The target is an FCP1 homology domain-containing protein from Candidatus Moranbacteria.

Target sequence: MLKAIVFDFDGVIADTFDLCFGINREQKVDITIKEYKDLLDGNVFASPVLTFSEKEIKYFCVNYNDRISDKYFFPLENQIKNLAKKYELSIISSSPEKGIEKFLKMAGISKYFQRVLGLETHKSKVEKFRLLFKEHKLKPKECIFVTDSLGDLKEAKKVMVPTIAVTWGYHGATRLRKGSPDIIIHNFEDLAKSIEKLNK

Starting binder: MVIEISQKEFNKKEAEYSKKGLKLLKKLGIKIPEKKAEDVMEDVFDEVSKFKGGKLYADLDEKKVLKKLVKKVRKYLKR

Backbone model:
């Protein structure tokens, strides 16, 4: 029985591609769109194609935390509210917790999320899932991970969490299929419905 | 025409044009693995896009995009 929904933040809850890509291009001016999307085929902090120094990571965090706001909110507020009535909601993200929490406060949705696990917690999403399982006494099969990236799908498989992939974020359907998600959805209105289909 | 584009619309067009591109390549008798053609389409989208003033812009005219796909695939196959 499903107990918890875990969301990626960027490209799932918040429309941050231009924000995040833009900040990273301020440091690495020649990154192409394809190269940036290739980075997200795995753990961004362990990429063989594009590495970021500690200084570049700090630059990203400072500017992300400064620039993020609720204006980036995808039209998912009502679905999040309704899901919170049935499930424990958490966020697992590679982005800074401080910026995510700022967004959640501005959007008036902090109360719906039991946990935010971001960069400050760990660079590995696998380790963030393990921490969430331990702290909240959850089994992997009791969770669904909602994500927009192939890298996240690969990490979810390492911890045996079922996945819903969304195509409104960083990666499109072509890349997402490579991660064998349990469901791919294209439209915001299908999110809550797809979660209910997997709740057996 | 170059327009500001969301990632949702970018992803939708990329999937649409990948399907149309594979159909066109087959019609032209050009044999290439599906995954490679999809990768070349991503290169085409990269070429027709620009990031300016913190926003993504693209020229997604179908004829132009498909012409670029065919040209890049032929160049790949000559190597």

Every structure and binding outcome here comes from computation, not experiment.

## K8S and F51N

After K8S and F51N, does the binder hold the target more or less avidly? Far less avidly, the prediction says.

In the starting design, our first template, binder K8 lies against target W168 and F188, while binder F51 covers target D18, F21 and G22. The mutant cannot be placed reliably, so its contacts are unknown. Smaller polar side chains probably give up nonpolar packing at both sites, though the blame cannot be divided. The template stays.

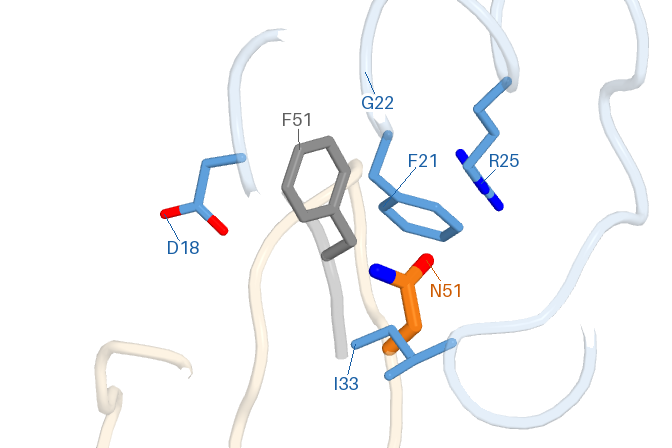
F51N beside target D18, F21 and G22, with the old side chain gray, the new one orange and target residues blue. Only one of the repeated predictions is pictured each time, with dashes for its possible hydrogen bonds; a bond that most other predictions lack is treated as absent in the text.

## D43F and F51R

Say we engineer D43F and F51R into the binder: gain, loss, or no real change? A large predicted loss.

Again no dependable pose emerges. Phenylalanine cannot keep binder D43's salt bridge to target K34, and arginine puts a charge where binder F51 meets the ring of target F21. Both mutants so far remove F51, which suggests, without proving, that it matters. Neither substitution is kept.

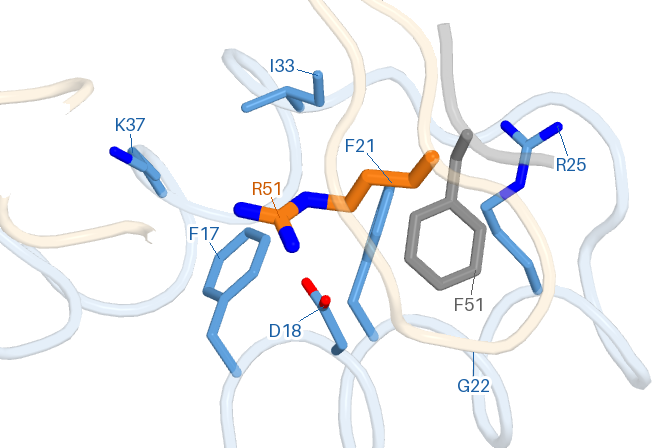
F51R, laid onto the template's pose, near target D18, F21, G22 and R25.

## A15M and S49L

Are A15M and S49L likely to make the binder stickier? Yes, it is predicted to be stickier.

Binder A15 has no steady partner, whereas methionine reaches target A173 and H186. Binder S49 only grazes target I33, whereas leucine packs against it. Binder F51 now meets that isoleucine too, and binder L56 gains target F17 and D18. Added hydrophobic contact plausibly outweighs the losses elsewhere, including binder N11's hydrogen bond to target K37. The pair shares the credit, and this mutant becomes the template.

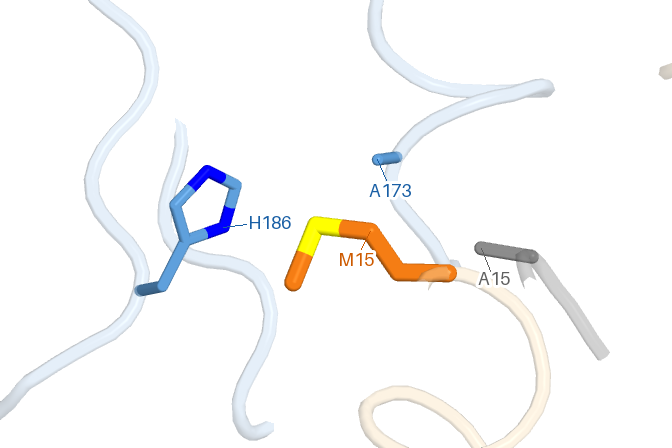
A15M with target A173 and H186.

## D39P and E42Q

True or false: relative to the template, D39P and E42Q would favor binding. False; they are predicted to disfavor it.

Binder D39 forms a salt bridge with target K178, but proline merely brushes target T174 and may also distort the binder's second helix. Binder E42 packs and pairs its charge with target R175, while glutamine rests on target T174 instead. Either change could be responsible, and both are dropped.

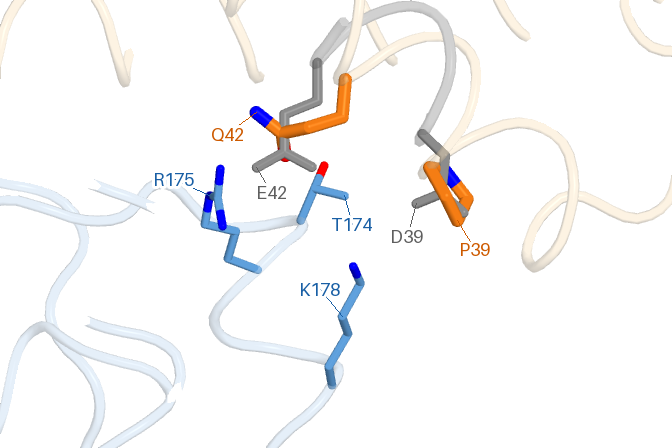
E42Q and D39P with target T174, R175 and K178.

## K8Y and E42D

Is binding gained or reduced with K8Y and E42D? Reduced, in the model.

Tyrosine meets the same target residues as lysine, W168 and F188. Aspartate keeps the charge of binder E42 but is one carbon shorter, and it leaves target R175 for T174. Lost reach is a plausible cause, although a cost from tyrosine cannot be excluded. The template is unchanged.

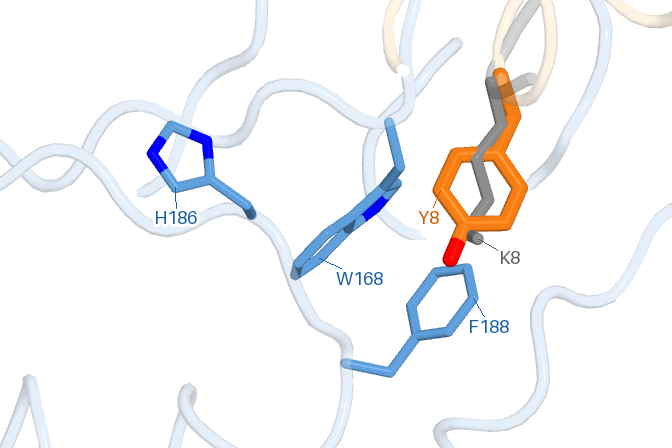
K8Y with target W168, H186 and F188.

## Q7M and K8R

After Q7M and K8R, does the binder bind more or less avidly? More avidly, it seems from the prediction.

Binder Q7 hydrogen-bonds to target K37 and touches target Y170; methionine exchanges these for target F17, a natural partner for a flexible nonpolar chain. Arginine retains target W168 and F188, and its flat, charged tip generally suits aromatic rings. Binder D46 also gains a salt bridge to target K37. The contributions cannot be separated, and both substitutions enter the template.

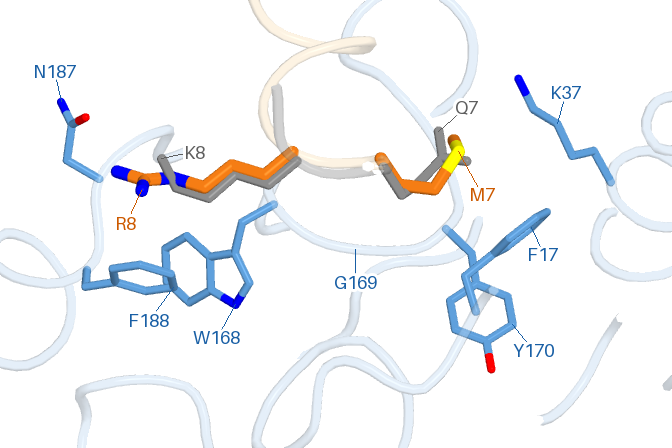
Q7M and K8R with target F17, K37, W168, Y170 and F188.

## E38L and D46N

Suppose we introduce E38L and D46N: gain, loss, or no real change? No real change is predicted.

Binder D46 forms salt bridges with target K37 and R175, and asparagine keeps only a hydrogen bond to the lysine, so the charge appears dispensable. Binder E38 skims target T174 and R177, and leucine skims just T174. Binder N11 loses its hydrogen bond to the target H171 backbone without evident cost. We keep the template.

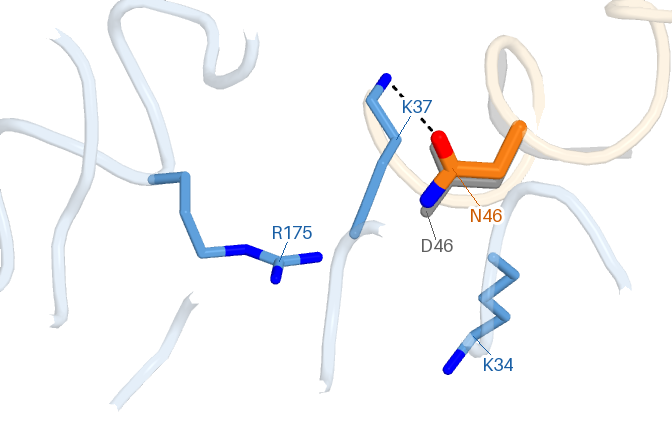
D46N with target K34, K37 and R175.

## M7F and E38F

Are M7F and E38F likely to make the binder stickier? No, it is expected to be much less sticky.

Binder F7 retains methionine's contact with target F17 and adds target K37, while binder L56 loses target D18. Binder F38 hardly reaches target T174. Since position 38 is peripheral, a rigid ring fitting poorly at 7 is a reasonable suspect, but the contacts do not explain so large a drop. The template stands.

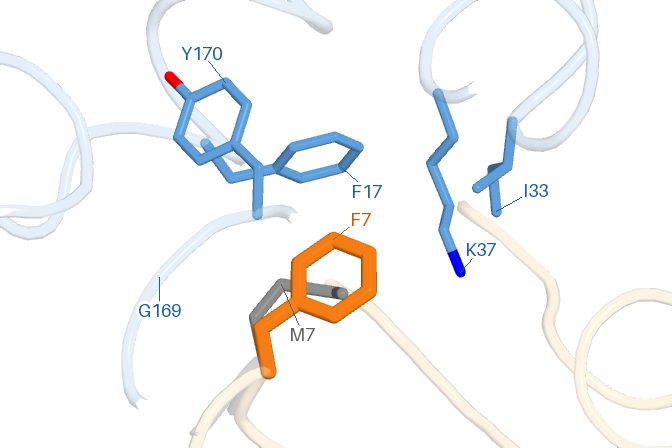
M7F with target F17, K37 and Y170.

## D46N and K78A

True or false: D46N with K78A would favor binding. False; computed binding is essentially unaffected.

Asparagine again replaces binder D46's salt bridges with a hydrogen bond to target K37, which binder M7 now also touches. Binder position 78, in the third helix, has no lasting target contact as lysine or alanine. Neither substitution is carried forward.

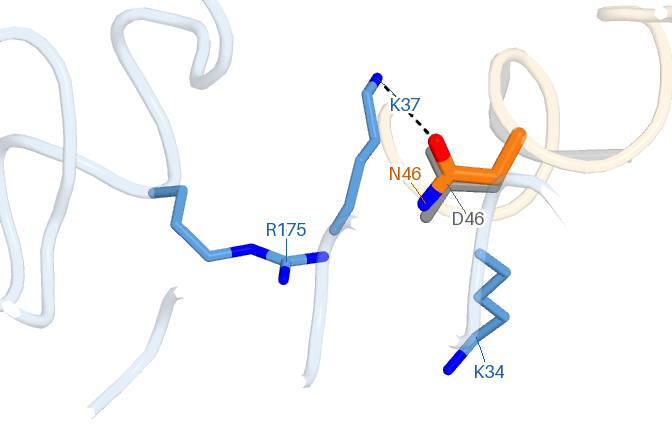
D46N near target K37 and R175.

## K35E and D46N

Is binding gained or reduced with K35E and D46N? Neither; the prediction is about the same.

Binder position 35 makes no steady contact with either charge, which probably explains why the reversal is tolerated. Binder N46 once more hydrogen-bonds to target K37, strengthening the inference that a neutral polar group suffices there. The template remains.

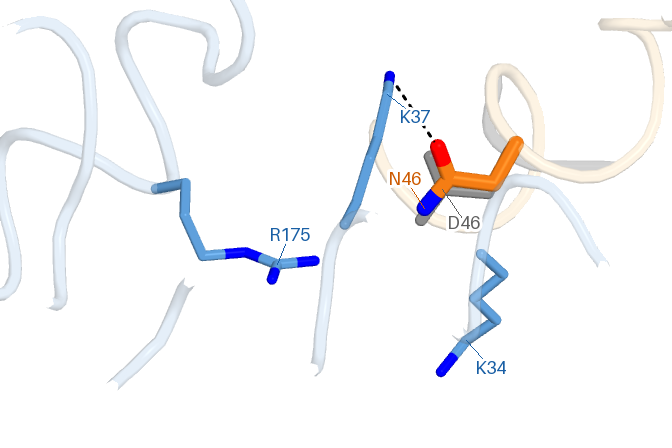
D46N alongside target K34, K37 and R175.

## M1G and E38L

After M1G and E38L, does the binder bind more or less avidly? Apparently neither; modelled binding looks unchanged.

The binder's first residue does not engage the target as methionine or glycine. Leucine at 38, like glutamate, only grazes target T174, so it presumably buries too little surface to help. Both substitutions are left behind.

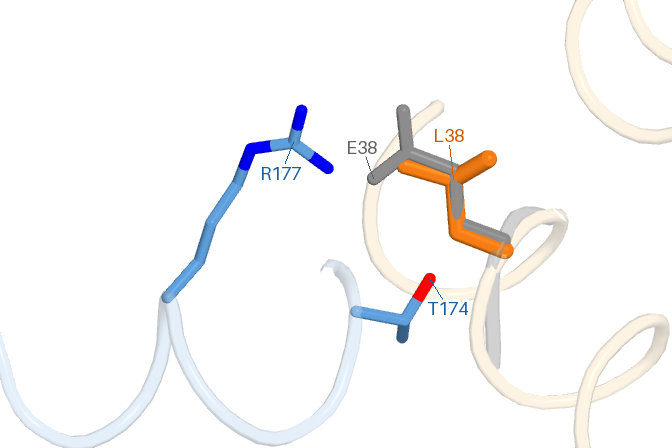
E38L with target T174 and R177.

## D46E and F51I

Say we build in D46E and F51I: gain, loss, or no real change? A predicted loss.

Binder F51 spans target D18, F21, G22 and I33, but the smaller, branched isoleucine retains only F21. Glutamate at 46 keeps the salt bridge to target R175, switches from target K37 to K34, and approaches the like charge of target D38. Reduced packing and repulsion may both contribute. The template is retained.

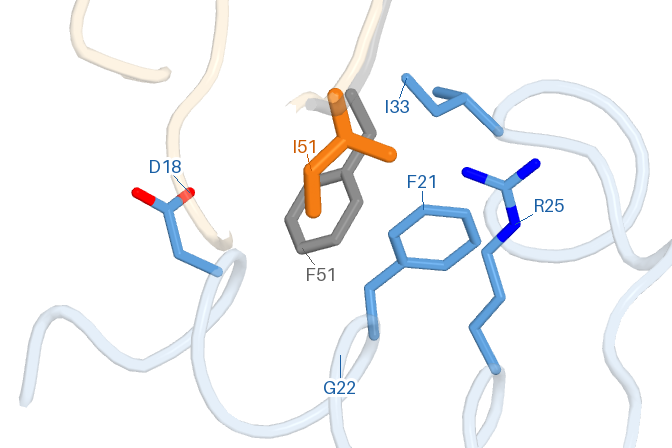
F51I with target D18, F21, G22 and I33.

## K12R and M15Y

Are K12R and M15Y likely to make the binder stickier? No, predicted binding is about level.

Binder K12 brushes target N187, and arginine turns this into a hydrogen bond. Tyrosine covers target A173 and H186 as binder M15 does. A new hydrogen bond need not help, perhaps because it only replaces bonds to water. The template does not change.

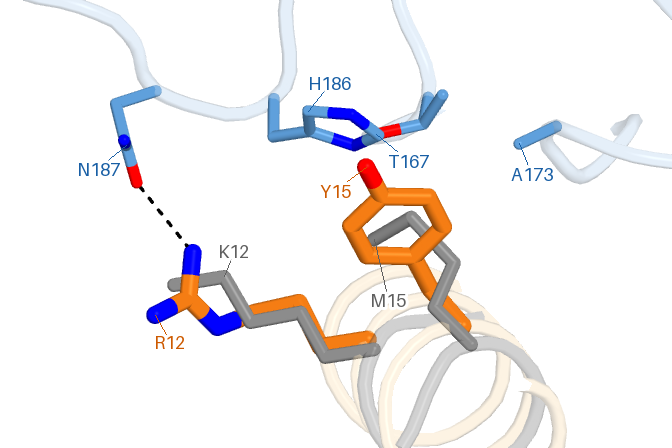
M15Y and K12R with target A173, H186 and N187.

## E42M and K50R

True or false: E42M and K50R would favor binding. False; binding is expected to stay much the same.

Methionine loses binder E42's salt bridge but still lies along target T174 and R175. Glutamine and aspartate, both in mutants predicted to be weaker, lose that arginine altogether, so packing against it may matter more than charge. Binder position 50 only skims target I33 either way. We stay with the template.

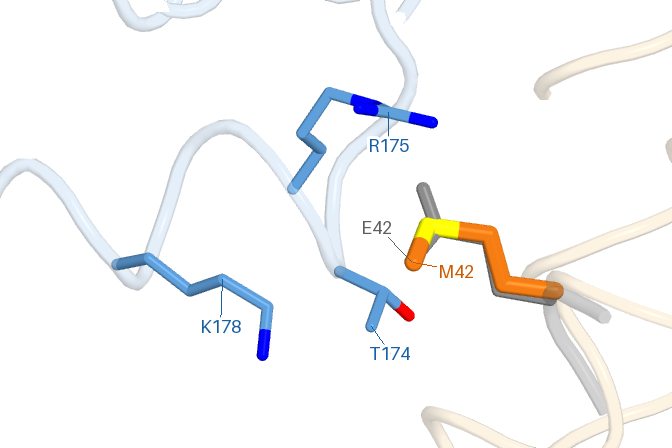
E42M with target T174, R175 and K178.

## E38L and V48I

Is binding gained or reduced with E38L and V48I? Neither, as computed.

Binder L38 again makes only glancing contact with target T174. Binder position 48 has no steady target partner as valine or isoleucine, so the extra carbon seems to add nothing to the interface. Neither is adopted.

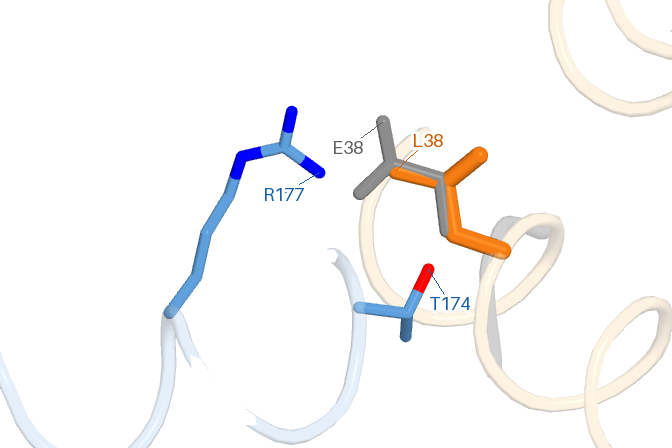
E38L near target T174 and R177.

## N11S and L49Y

After N11S and L49Y, does the binder bind more or less avidly? Far less avidly, by prediction.

Binder N11 hydrogen-bonds to the backbone of target T167, G169 and H171 and rests on G172. Its amide can both donate and accept hydrogen bonds, which suits this loop; the shorter serine just grazes target G172.

Binder Y49 keeps leucine's packing with target I33 and adds a hydrogen bond to its backbone. Meanwhile, binder F51 shifts from target I33 to R25, and the salt bridges rearrange. Losing the loop is the likelier cause, though tyrosine may contribute. The template stays.

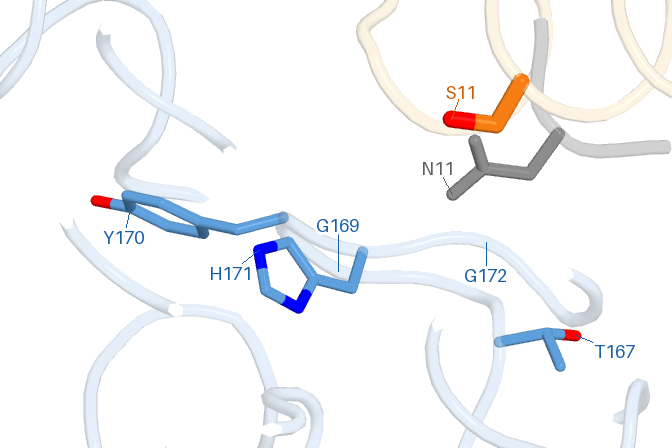
N11S with target T167, G169, H171 and G172.

## N11P and E14K

Suppose we make N11P and E14K: gain, loss, or no real change? A large loss is predicted.

This mutant has no trustworthy pose. Proline lacks the side-chain amide that binder N11 offers the target loop, and it may disrupt the binder's first helix. Binder E14 scarcely contacts target T174, so proline is the stronger suspect, although the charge reversal is not tested alone. Both are discarded.

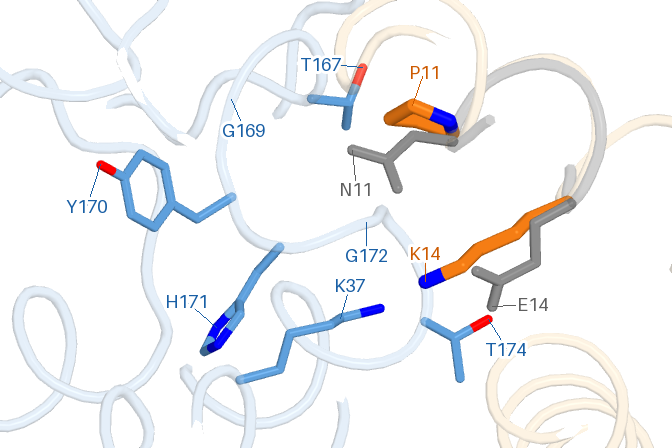
N11P and E14K, laid onto the template's pose, near target T167, G169, H171 and T174.

## What the target wants

The best design carries Q7M, K8R, A15M and S49L. Its interface is modelled with confidence, and it is predicted to bind far better than the start.

Final binder: MVIEISMREFNKKEMEYSKKGLKLLKKLGIKIPEKKAEDVMEDVFDEVLKFKGGKLYADLDEKKVLKKLVKKVRKYLKR

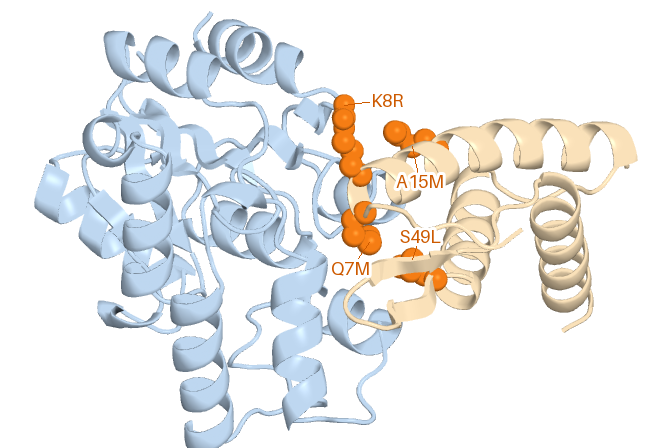
The final complex, with the target pale blue, the binder pale orange and side chains that differ from the start as orange spheres.

The predictions favor asparagine at binder position 11, bonded to the backbone of the target's T167–G172 loop, and phenylalanine at 51, spread over target D18, F21, G22 and I33. Around these they favor nonpolar packing: binder M7 and L56 against target F17, binder L49 against target I33, and methionine or tyrosine at 15 against target A173 and H186. A long cationic side chain at binder position 8 suits target W168 and F188. Because every mutant pairs two substitutions, these assignments are inferences.

Binder D39, E42 and D46 face target K178, R175 and K37, yet methionine at 42 or asparagine at 46 serves about as well, suggesting that fit matters more than charge at those two sites. The changes tried at binder positions 1, 12, 35, 48, 50 and 78 offer little, as does leucine at 38. The predictions argue against replacing binder N11 or F51, and suggest caution with aromatic rings at 7 or 8, a shorter side chain at 42, a longer acid at 46, and proline in the contacting helices.